The antibody Fv covered a patch on a DNA-binding protein from Pseudomonadota, where a short turn between two strands lay beside the C-terminal helix.

Target sequence: MTTTNEIADKIAAEQSLTKAQAKTIVESVFKQITDAALAGAETSIPSFGKFKLKDTPEREGRNPATGATIKIAASKKLTFTPGKAVKDALNG

Starting design: VH: QVQLVQSGAEVKKPGASVKVSCKASGYGATEAVMHWVRQAPGQGLEWMGYIIMLVGVTKYHQNFKDRVTMTRDTSISTAYMELSRLRSDDTAVYYCARNNPDDADSDAMYYWGQGTTVTVSS VL: DIVMSQSPSSLSASVGDRVTITCKSSQSLYDSEVKRNHLAWYQQKPGKSPKLLIYWASDLHSGVPDRFSGSGSGTDFTLTISSLQPEDFATYYCQQDYKNITFGQGTKLEIK

Structure prediction before any mutation:
Amino acid sequence: MTTTNEIADKIAAEQSLTKAQAKTIVESVFKQITDAALAGAETSIPSFGKFKLKDTPEREGRNPATGATIKIAASKKLTFTPGKAVKDALNG
Amino acid sequence: QVQLVQSGAEVKKPGASVKVSCKASGYGATEAVMHWVRQAPGQGLEWMGYIIMLVGVTKYHQNFKDRVTMTRDTSISTAYMELSRLRSDDTAVYYCARNNPDDADSDAMYYWGQGTTVTVSS
Amino acid sequence: DIVMSQSPSSLSASVGDRVTITCKSSQSLYDSEVKRNHLAWYQQKPGKSPKLLIYWASDLHSGVPDRFSGSGSGTDFTLTISSLQPEDFATYYCQQDYKNITFGQGTKLEIK
């Protein structure tokens, strides 16, 4: 499992940054992606993929035990959809 | 203005390797998917594979998988295709071609290099 | 690989003619996620690089004259040139990018 610290340490070594500077940069990338999604905007990383907030509206379902109609609450997901080239390369 | 400029013609003997460069300029040069396509004399277009310029991830067509290596140097916006163990039927024009990085669901090749002629003869 | 079959392999026509070139794929190119077909058309003149004409089956690339149009869906696609001009005599290729990349074998369009 690769962690944000491991990513940041490698960036620091490669770019002659301190580990603290590199970690702040990595964390800022993900904060900016999240902030954009919360504001209703996509983050597109060209040829790599897109981050967006997906809304699942309130809907009806069934209680499996009784068959009665129930309400399933609305929810939000931060999703990542890989670009075609990424998907194709992974599914070689 | 997007431009792809390839390295010059090569003459090689069977068994050698060739490395073709493709320098990209203009919008999206470091964010595109760079494809390599070849065309033997009098023949059609044959896709060889691609490299995702941003991250260096590659995919190769199975016919080339064991002989091709695609790399890039993002500091100079240049992609490379190296083909090893050359045979006479590798004689072709080799093109680099790239997508529009803003349309990541398509591999339509919006821009093409001028081509590099590689001749393999004994 | 998805096989792309172009028809005809060659065609003779006169300036002003309407020309139709077909491309058939061995499987559907329709992508239900983007609701479009993964099909492009290219023009190539002797000694030159290919040029993109059409992407997403029917979208005209910037700078391409509107006498060119693409149509079709699924496995059957058509490139139409409504009124041939002298500069349109070339070889035309279709390309799928649904699964990897495959080109058709080409259609050579010659002056009659």
């Amino acid at each position: 499992m690769t962690t944000t610290n491991e990513i940041a340490d490698k960036i620091a070594a490669e770019q002659s940054l301190t580990k603290a500077q590199a970690k702040t940069i990595v964390e800022s990338v993900f904060k900016q992606i999240t902030d954009a999604a919360l504001a209703g905007a996509e983050t597109s990383i060209p040829s790599f993929g897109k981050f967006k907030l997906k809304d699942t509206p309130e809907r009806e379902g069934r209680n499996p035990a009784t068959g009665a109609t129930i309400k399933i609450a609305a929810s939000k997901k931060l999703t990542f959809t890989p670009g075609k080239a990424v998907k194709d390369a992974l599914n070689g | 203005q997007v431009q792809l400029v390839q390295s010059g013609a090569e003459v090689k003997k069977p068994g050698a390797s060739v490395k073709v460069s493709c320098k990209a300029s203009g919008y999206g040069a470091t964010e595109a998917v760079m494809h390599w396509v070849r065309q033997a004399p009098g023949q059609g277009l044959e896709w060889m594979g691609y490299i995702i310029m941003l991250v260096g991830v590659t995919k190769y067509h199975q016919n080339f998988k064991d002989r091709v290596t695609m790399t890039r140097d993002t500091s100079i916006s240049t992609a490379y295709m190296e083909l090893s163990r050359l045979r006479s039927d590798d004689t072709a024009v080799y093109y680099c071609a790239r997508n529009n990085p803003d349309d990541a669901d398509s591999d339509a090749m919006y821009y093409w290099g001028q081509g590099t002629t590689v001749t393999v003869s004994s | 690989d998805i096989v792309m079959s172009q028809s005809p392999s060659s065609l003779s026509a006169s300036v002003g003619d309407r020309v139709t070139i077909t491309c058939k794929s061995s499987q559907s190119l329709y992508d239900s996620e983007v609701k479009r077909n993964h099909l492009a058309w290219y023009q190539q003149k002797p000694g030159k690089s290919p040029k993109l004409l059409i992407y997403w089956a029917s979208d005209l690339h910037s700078g391409v004259p509107d006498r060119f149009s693409g149509s079709g869906s699924g496995t059957d696609f058509t490139l139409t040139i409504s009124s041939l001009q002298p500069e349109d005599f070339a070889t035309y290729y279709c390309q799928q990018d649904y699964k990897n990349i495959t080109f058709g074998q080409g259609t050579k369009l010659e002056i009659k």

Numbering runs sequentially along each chain. H: and L: mark the binder's heavy and light chains, and unprefixed residues belong to the target. No measurements were involved; every structure and outcome was predicted.

At the start, H:E31, H:V55 and H:P101 met the turn region at P46, S47 and F48. H:V33, H:Y50, H:I52 and H:K59 lay along the helix between A85 and A89, while CDR-H3 and the light chain surrounded K84. Each mutant was built on, and compared with, the best design so far, called the template.

## Mutant 1

The variant with H:V33→Y and L:N100→Y showed far poorer predicted binding. H:V33 had rested against A85, while L:N100 had no consistent partner. The mutant could not be placed reliably on the target. A tyrosine may have been too large for the space beside A85, but the two substitutions were not tested separately.

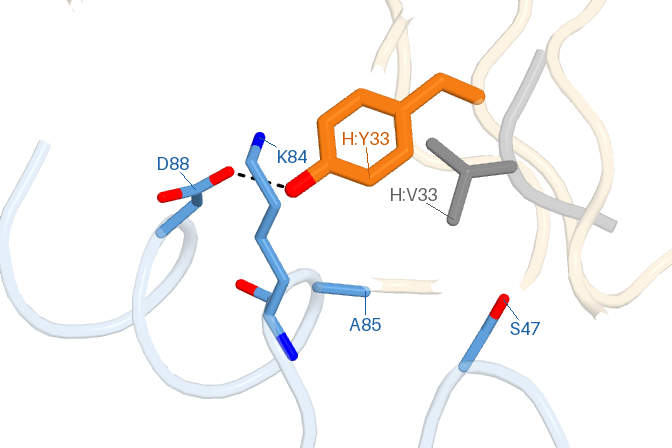
H:V33→Y near S47, K84, A85 and D88, with the old side chain gray, the new one orange and target residues blue. Each close-up shows one of several predicted models, with close polar atoms joined by dashes; the discussion ignores those that don't recur across predictions.

## Mutant 2

The prediction was that H:Y50→S with H:L54→D greatly weakened binding. H:Y50 had covered A85 and hydrogen-bonded to the backbone of A85 and A89, and H:L54 had grazed I45 and P46. No dependable bound structure emerged. Losing the ring and placing a charge near nonpolar residues were both plausible costs.

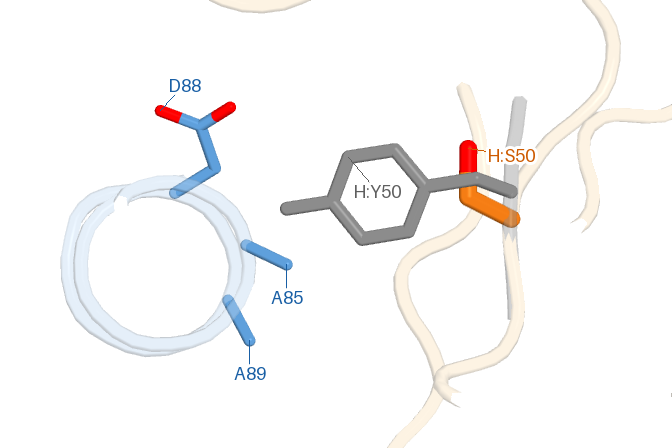
H:Y50→S beside A85, D88 and A89.

## Mutant 3

With L:D97→Q and L:Y98→W, the binder was expected to bind about as tightly, so the template stayed. Position L:97 bonded to K84 through its backbone, which glutamine supplied equally well. The larger ring at L:98 still only brushed K84.

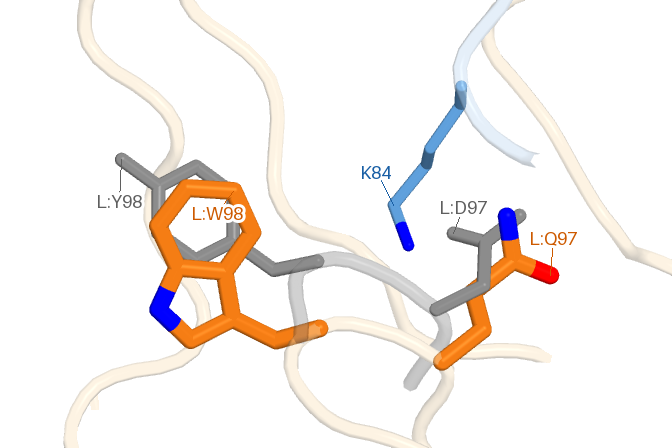
L:D97→Q and L:Y98→W beside K84.

## Mutant 4

With H:E31→D and L:N100→D, the modelled binder held the target much as before, and neither was kept. The shorter acid at H:31 preserved both the contact with P46 and the backbone hydrogen bond to S47. L:D100 came only to the fringe of K84 and D88.

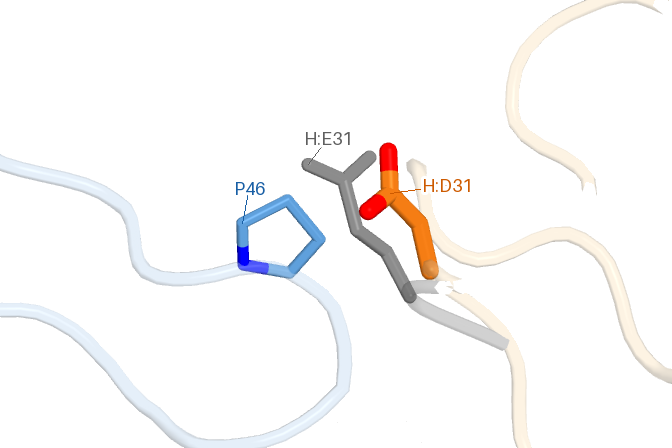
H:E31→D beside P46.

## Mutant 5

Once H:V57→L and H:D107→L were introduced, the binder was predicted to bind more tightly, and this mutant became the template. Valine at H:57 had scarcely reached A89, whereas leucine settled against A89 and L90. H:D107 had formed a salt bridge with K84 but sat near the like-charged D88. Leucine there lay against K84 and A85, and the backbone of L:Y98 gained a hydrogen bond to K84. Added nonpolar contact and relief of repulsion probably outweighed the lost salt bridge.

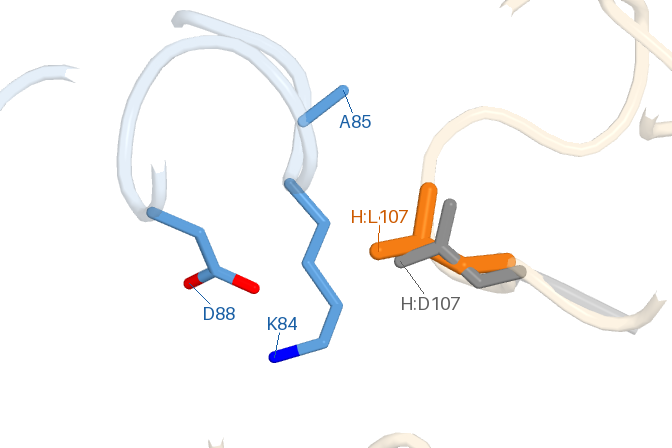
H:D107→L among K84, A85 and D88.

## Mutant 6

The variant with H:N99→S and L:Y98→L showed essentially unchanged computed binding and was set aside. Serine, like asparagine, only skimmed S47. The bond from L:98 to K84 survived the loss of the ring, as suited a main-chain interaction.

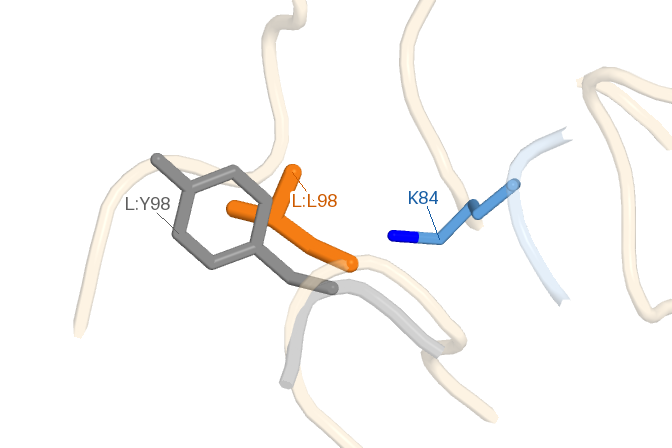
L:Y98→L beside K84.

## Mutant 7

The prediction was that H:Y50→H with H:L57→V weakened binding. Histidine lost the tyrosine's hydrogen bonds and hardly met A85, while valine withdrew from L90 and largely from A89. H:K59 traded contact with A89 for G92, and L:D97 lost its bond to K84. Both smaller side chains seemed to loosen the hold on the helix, in unknown proportions.

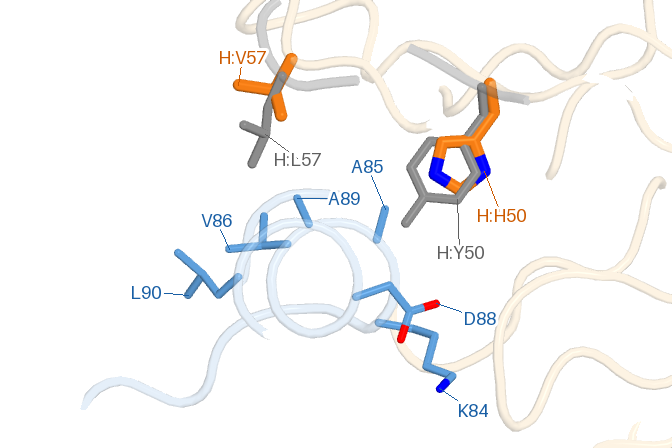
H:Y50→H and H:L57→V facing K84, A85, V86, D88, A89 and L90.

## Mutant 8

With H:D102→F and H:A104→N, the binder was expected to bind more tightly, and both entered the template. H:D102 had made no lasting contact, but phenylalanine lay against P46, a common pairing of aromatic and proline rings. H:N104 kept the main-chain bond with K84 and added hydrogen bonds to S44 and the backbone of S47. Either substitution, or both, could have helped by covering more of the turn.

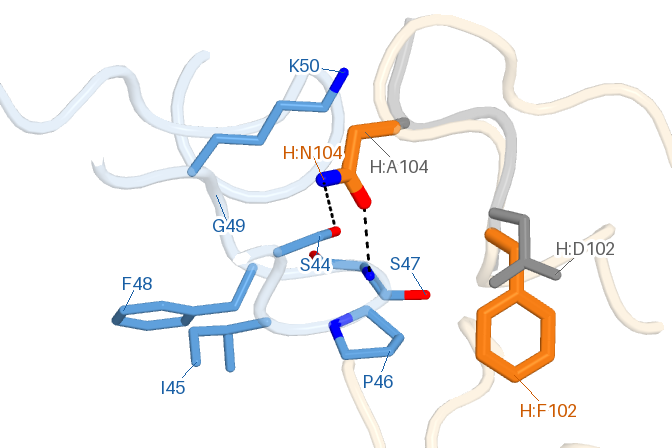
H:A104→N and H:D102→F along target residues S44 to K50.

## Mutant 9

With H:F102→Y and H:D105→E, the modelled binder bound about as avidly as the template, which was retained. Tyrosine covered P46 as phenylalanine had. H:D105 had only grazed K84, and the longer glutamate formed a salt bridge with K87. That brought no evident gain, perhaps because water competes well for surface charges.

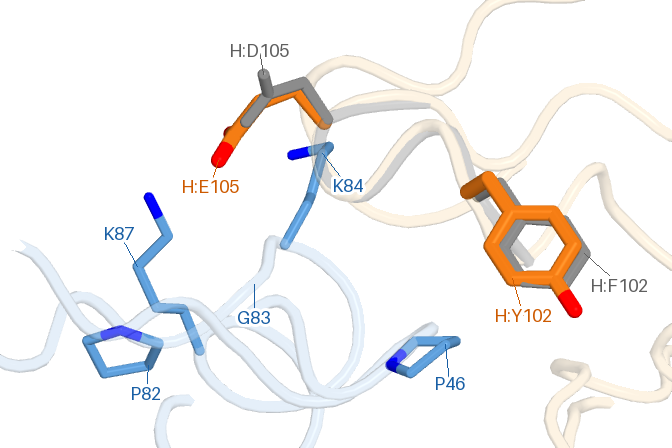
H:D105→E and H:F102→Y with P46, P82, G83, K84 and K87.

## Mutant 10

Once H:L57→V and L:N100→K were in place, the binder was predicted to bind more loosely. Valine again gave up the close fit to A89 and L90, while the lysine only brushed D88 and G92. Hydrogen bonds from H:N99 to S47 and from L:D97 to K84 also disappeared. Together with mutants 5 and 7, this suggested a preference for leucine at H:57, although that position never changed alone.

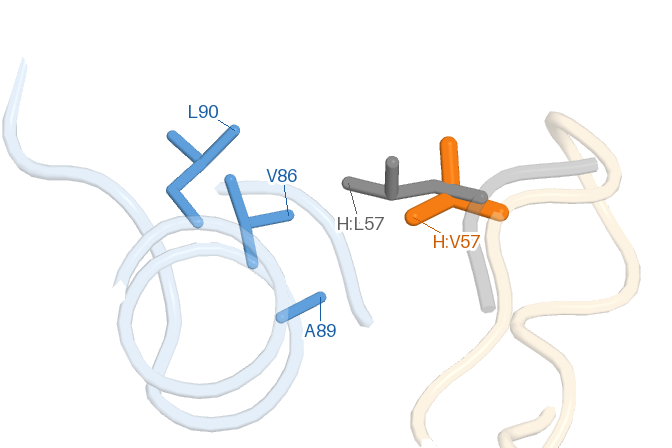
H:L57→V beside V86, A89 and L90.

## Mutant 11

The variant with H:E31→R and H:T58→K showed about the same predicted binding and was not carried forward. Despite the reversed charge, H:31 kept its contacts with P46 and S47, so charge seemed unimportant there. H:58 stayed at the margin of A89. H:L57 lost its close contact with A89, without apparent cost.

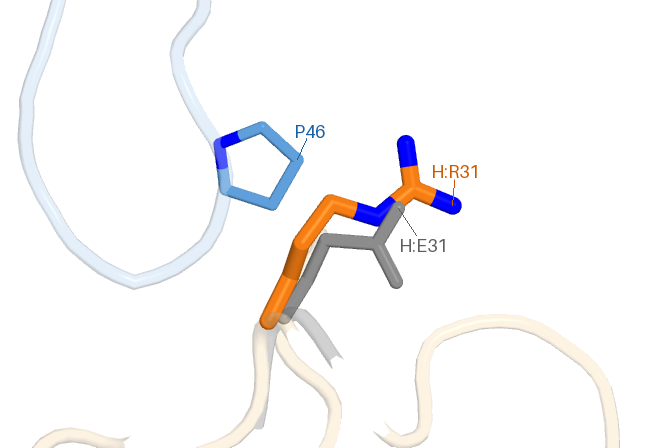
H:E31→R beside P46.

## Mutant 12

The prediction was that H:K59→L with H:N104→L strengthened binding, making this the new template. H:L59 gave up the lysine's hydrogen bond to the D88 backbone, but stayed against D88 and A89 and reached G92. H:L104 exchanged the asparagine's side-chain bonds for close contact with P46, S47, G49 and K50, keeping its main-chain bond with K84. H:Y50 lost its bond to A89. Nonpolar coverage apparently more than repaid the lost hydrogen bonds.

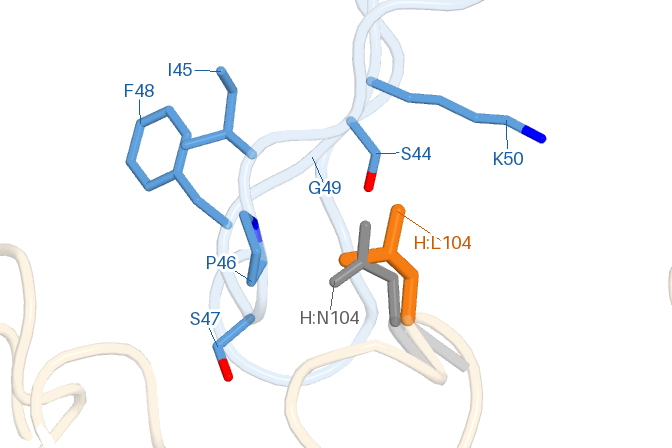
H:N104→L along target residues S44 to K50.

## Mutant 13

With H:I52→Y and H:T58→Y, the binder was expected to bind far less tightly. H:I52 had fitted against A85 and V86. Tyrosine there met S47, F48 and V86 and bonded to the P46 backbone, while H:58 remained peripheral. H:Y50 regained its bond to A89, but H:V55 came away from F48, and H:L57 from A89 and L90. The bulky ring at H:52 may have made its contacts by displacing its neighbours.

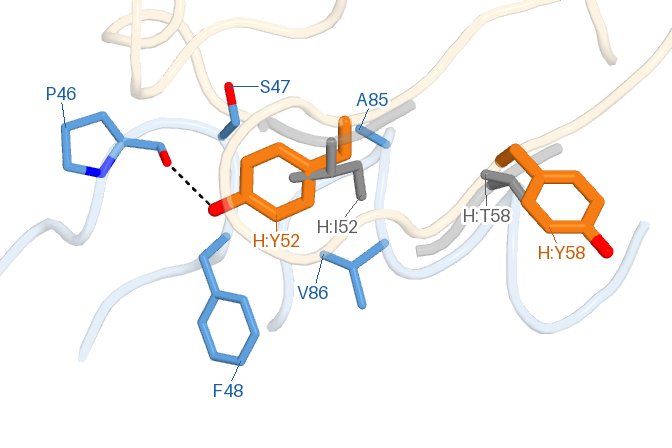
H:I52→Y and H:T58→Y with P46, S47, F48, A85 and V86.

## Mutant 14

With H:Y50→T and L:Y98→F, the modelled binder bound less avidly. Threonine made no stable contact where tyrosine had covered and hydrogen-bonded to A85, and H:L57 slipped off L90. L:F98 kept the backbone bond to K84, leaving H:50 the likelier source of the loss.

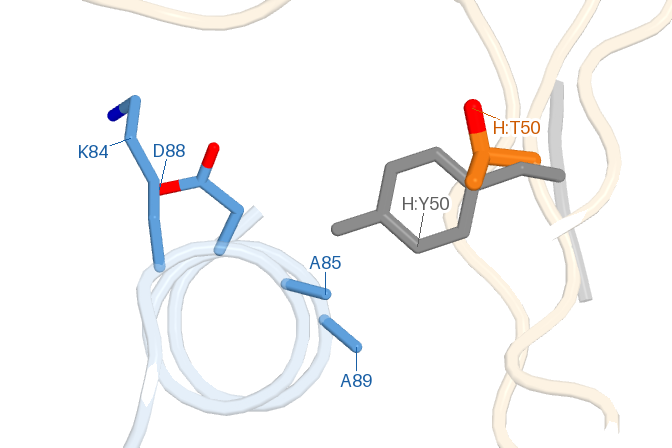
H:Y50→T beside K84, A85, D88 and A89.

## Mutant 15

Once H:T58→N and L:Y98→H were made, the binder was predicted to bind much as before, and the template stood. H:58 still only skirted A89, and histidine at L:98 made the same backbone bond to K84.

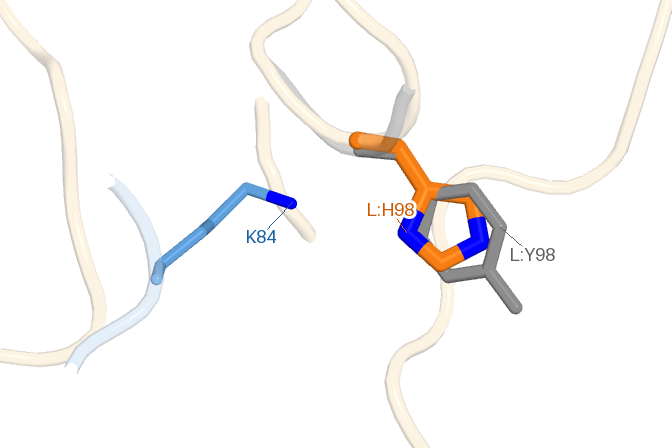
L:Y98→H beside K84.

## The best design

Mutant 12 ranked highest, with far better predicted binding than the start and a confidently modelled interface. It carried H:V57→L, H:K59→L, H:D102→F, H:A104→L and H:D107→L.

Final design: VH: QVQLVQSGAEVKKPGASVKVSCKASGYGATEAVMHWVRQAPGQGLEWMGYIIMLVGLTLYHQNFKDRVTMTRDTSISTAYMELSRLRSDDTAVYYCARNNPFDLDSLAMYYWGQGTTVTVSS VL: DIVMSQSPSSLSASVGDRVTITCKSSQSLYDSEVKRNHLAWYQQKPGKSPKLLIYWASDLHSGVPDRFSGSGSGTDFTLTISSLQPEDFATYYCQQDYKNITFGQGTKLEIK

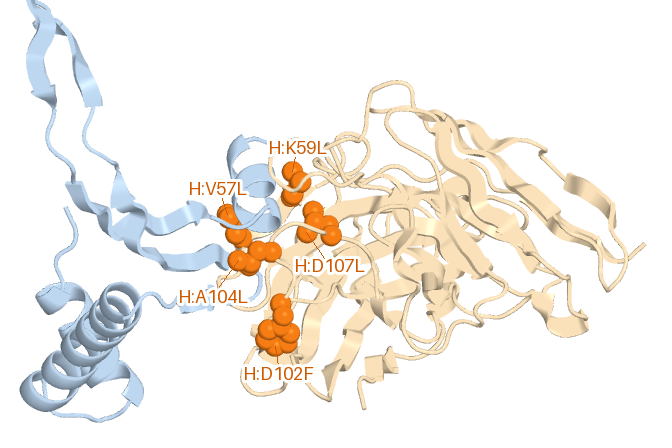
The whole final complex, with the target pale blue, the binder pale orange and side chains that differ from the start as orange spheres.

## What the predictions favored

Along the helix, the predictions favored tyrosine at H:50 over A85, isoleucine at H:52 against A85 and V86, and leucines at H:57, H:59 and H:107. At the turn, they favored an aromatic ring at H:102 on P46 and leucine at H:104, with H:V55 meeting F48. Because substitutions came in pairs, these individual preferences remained inferences.

Backbone hydrogen bonds tied H:31 and H:101 to S47, and H:104, L:97 and L:98 to K84. Of these positions, H:31, L:97 and L:98 accepted different side chains with little predicted effect. An added salt bridge to K87 offered no clear benefit.

The changes to avoid were those recurring or prominent in poorer mutants: smaller residues at H:50 or H:57, bulky rings at H:33 or H:52, and possibly an acid at H:54. Overall, the predictions favored nonpolar side chains long enough to reach the helix and turn without crowding their neighbours.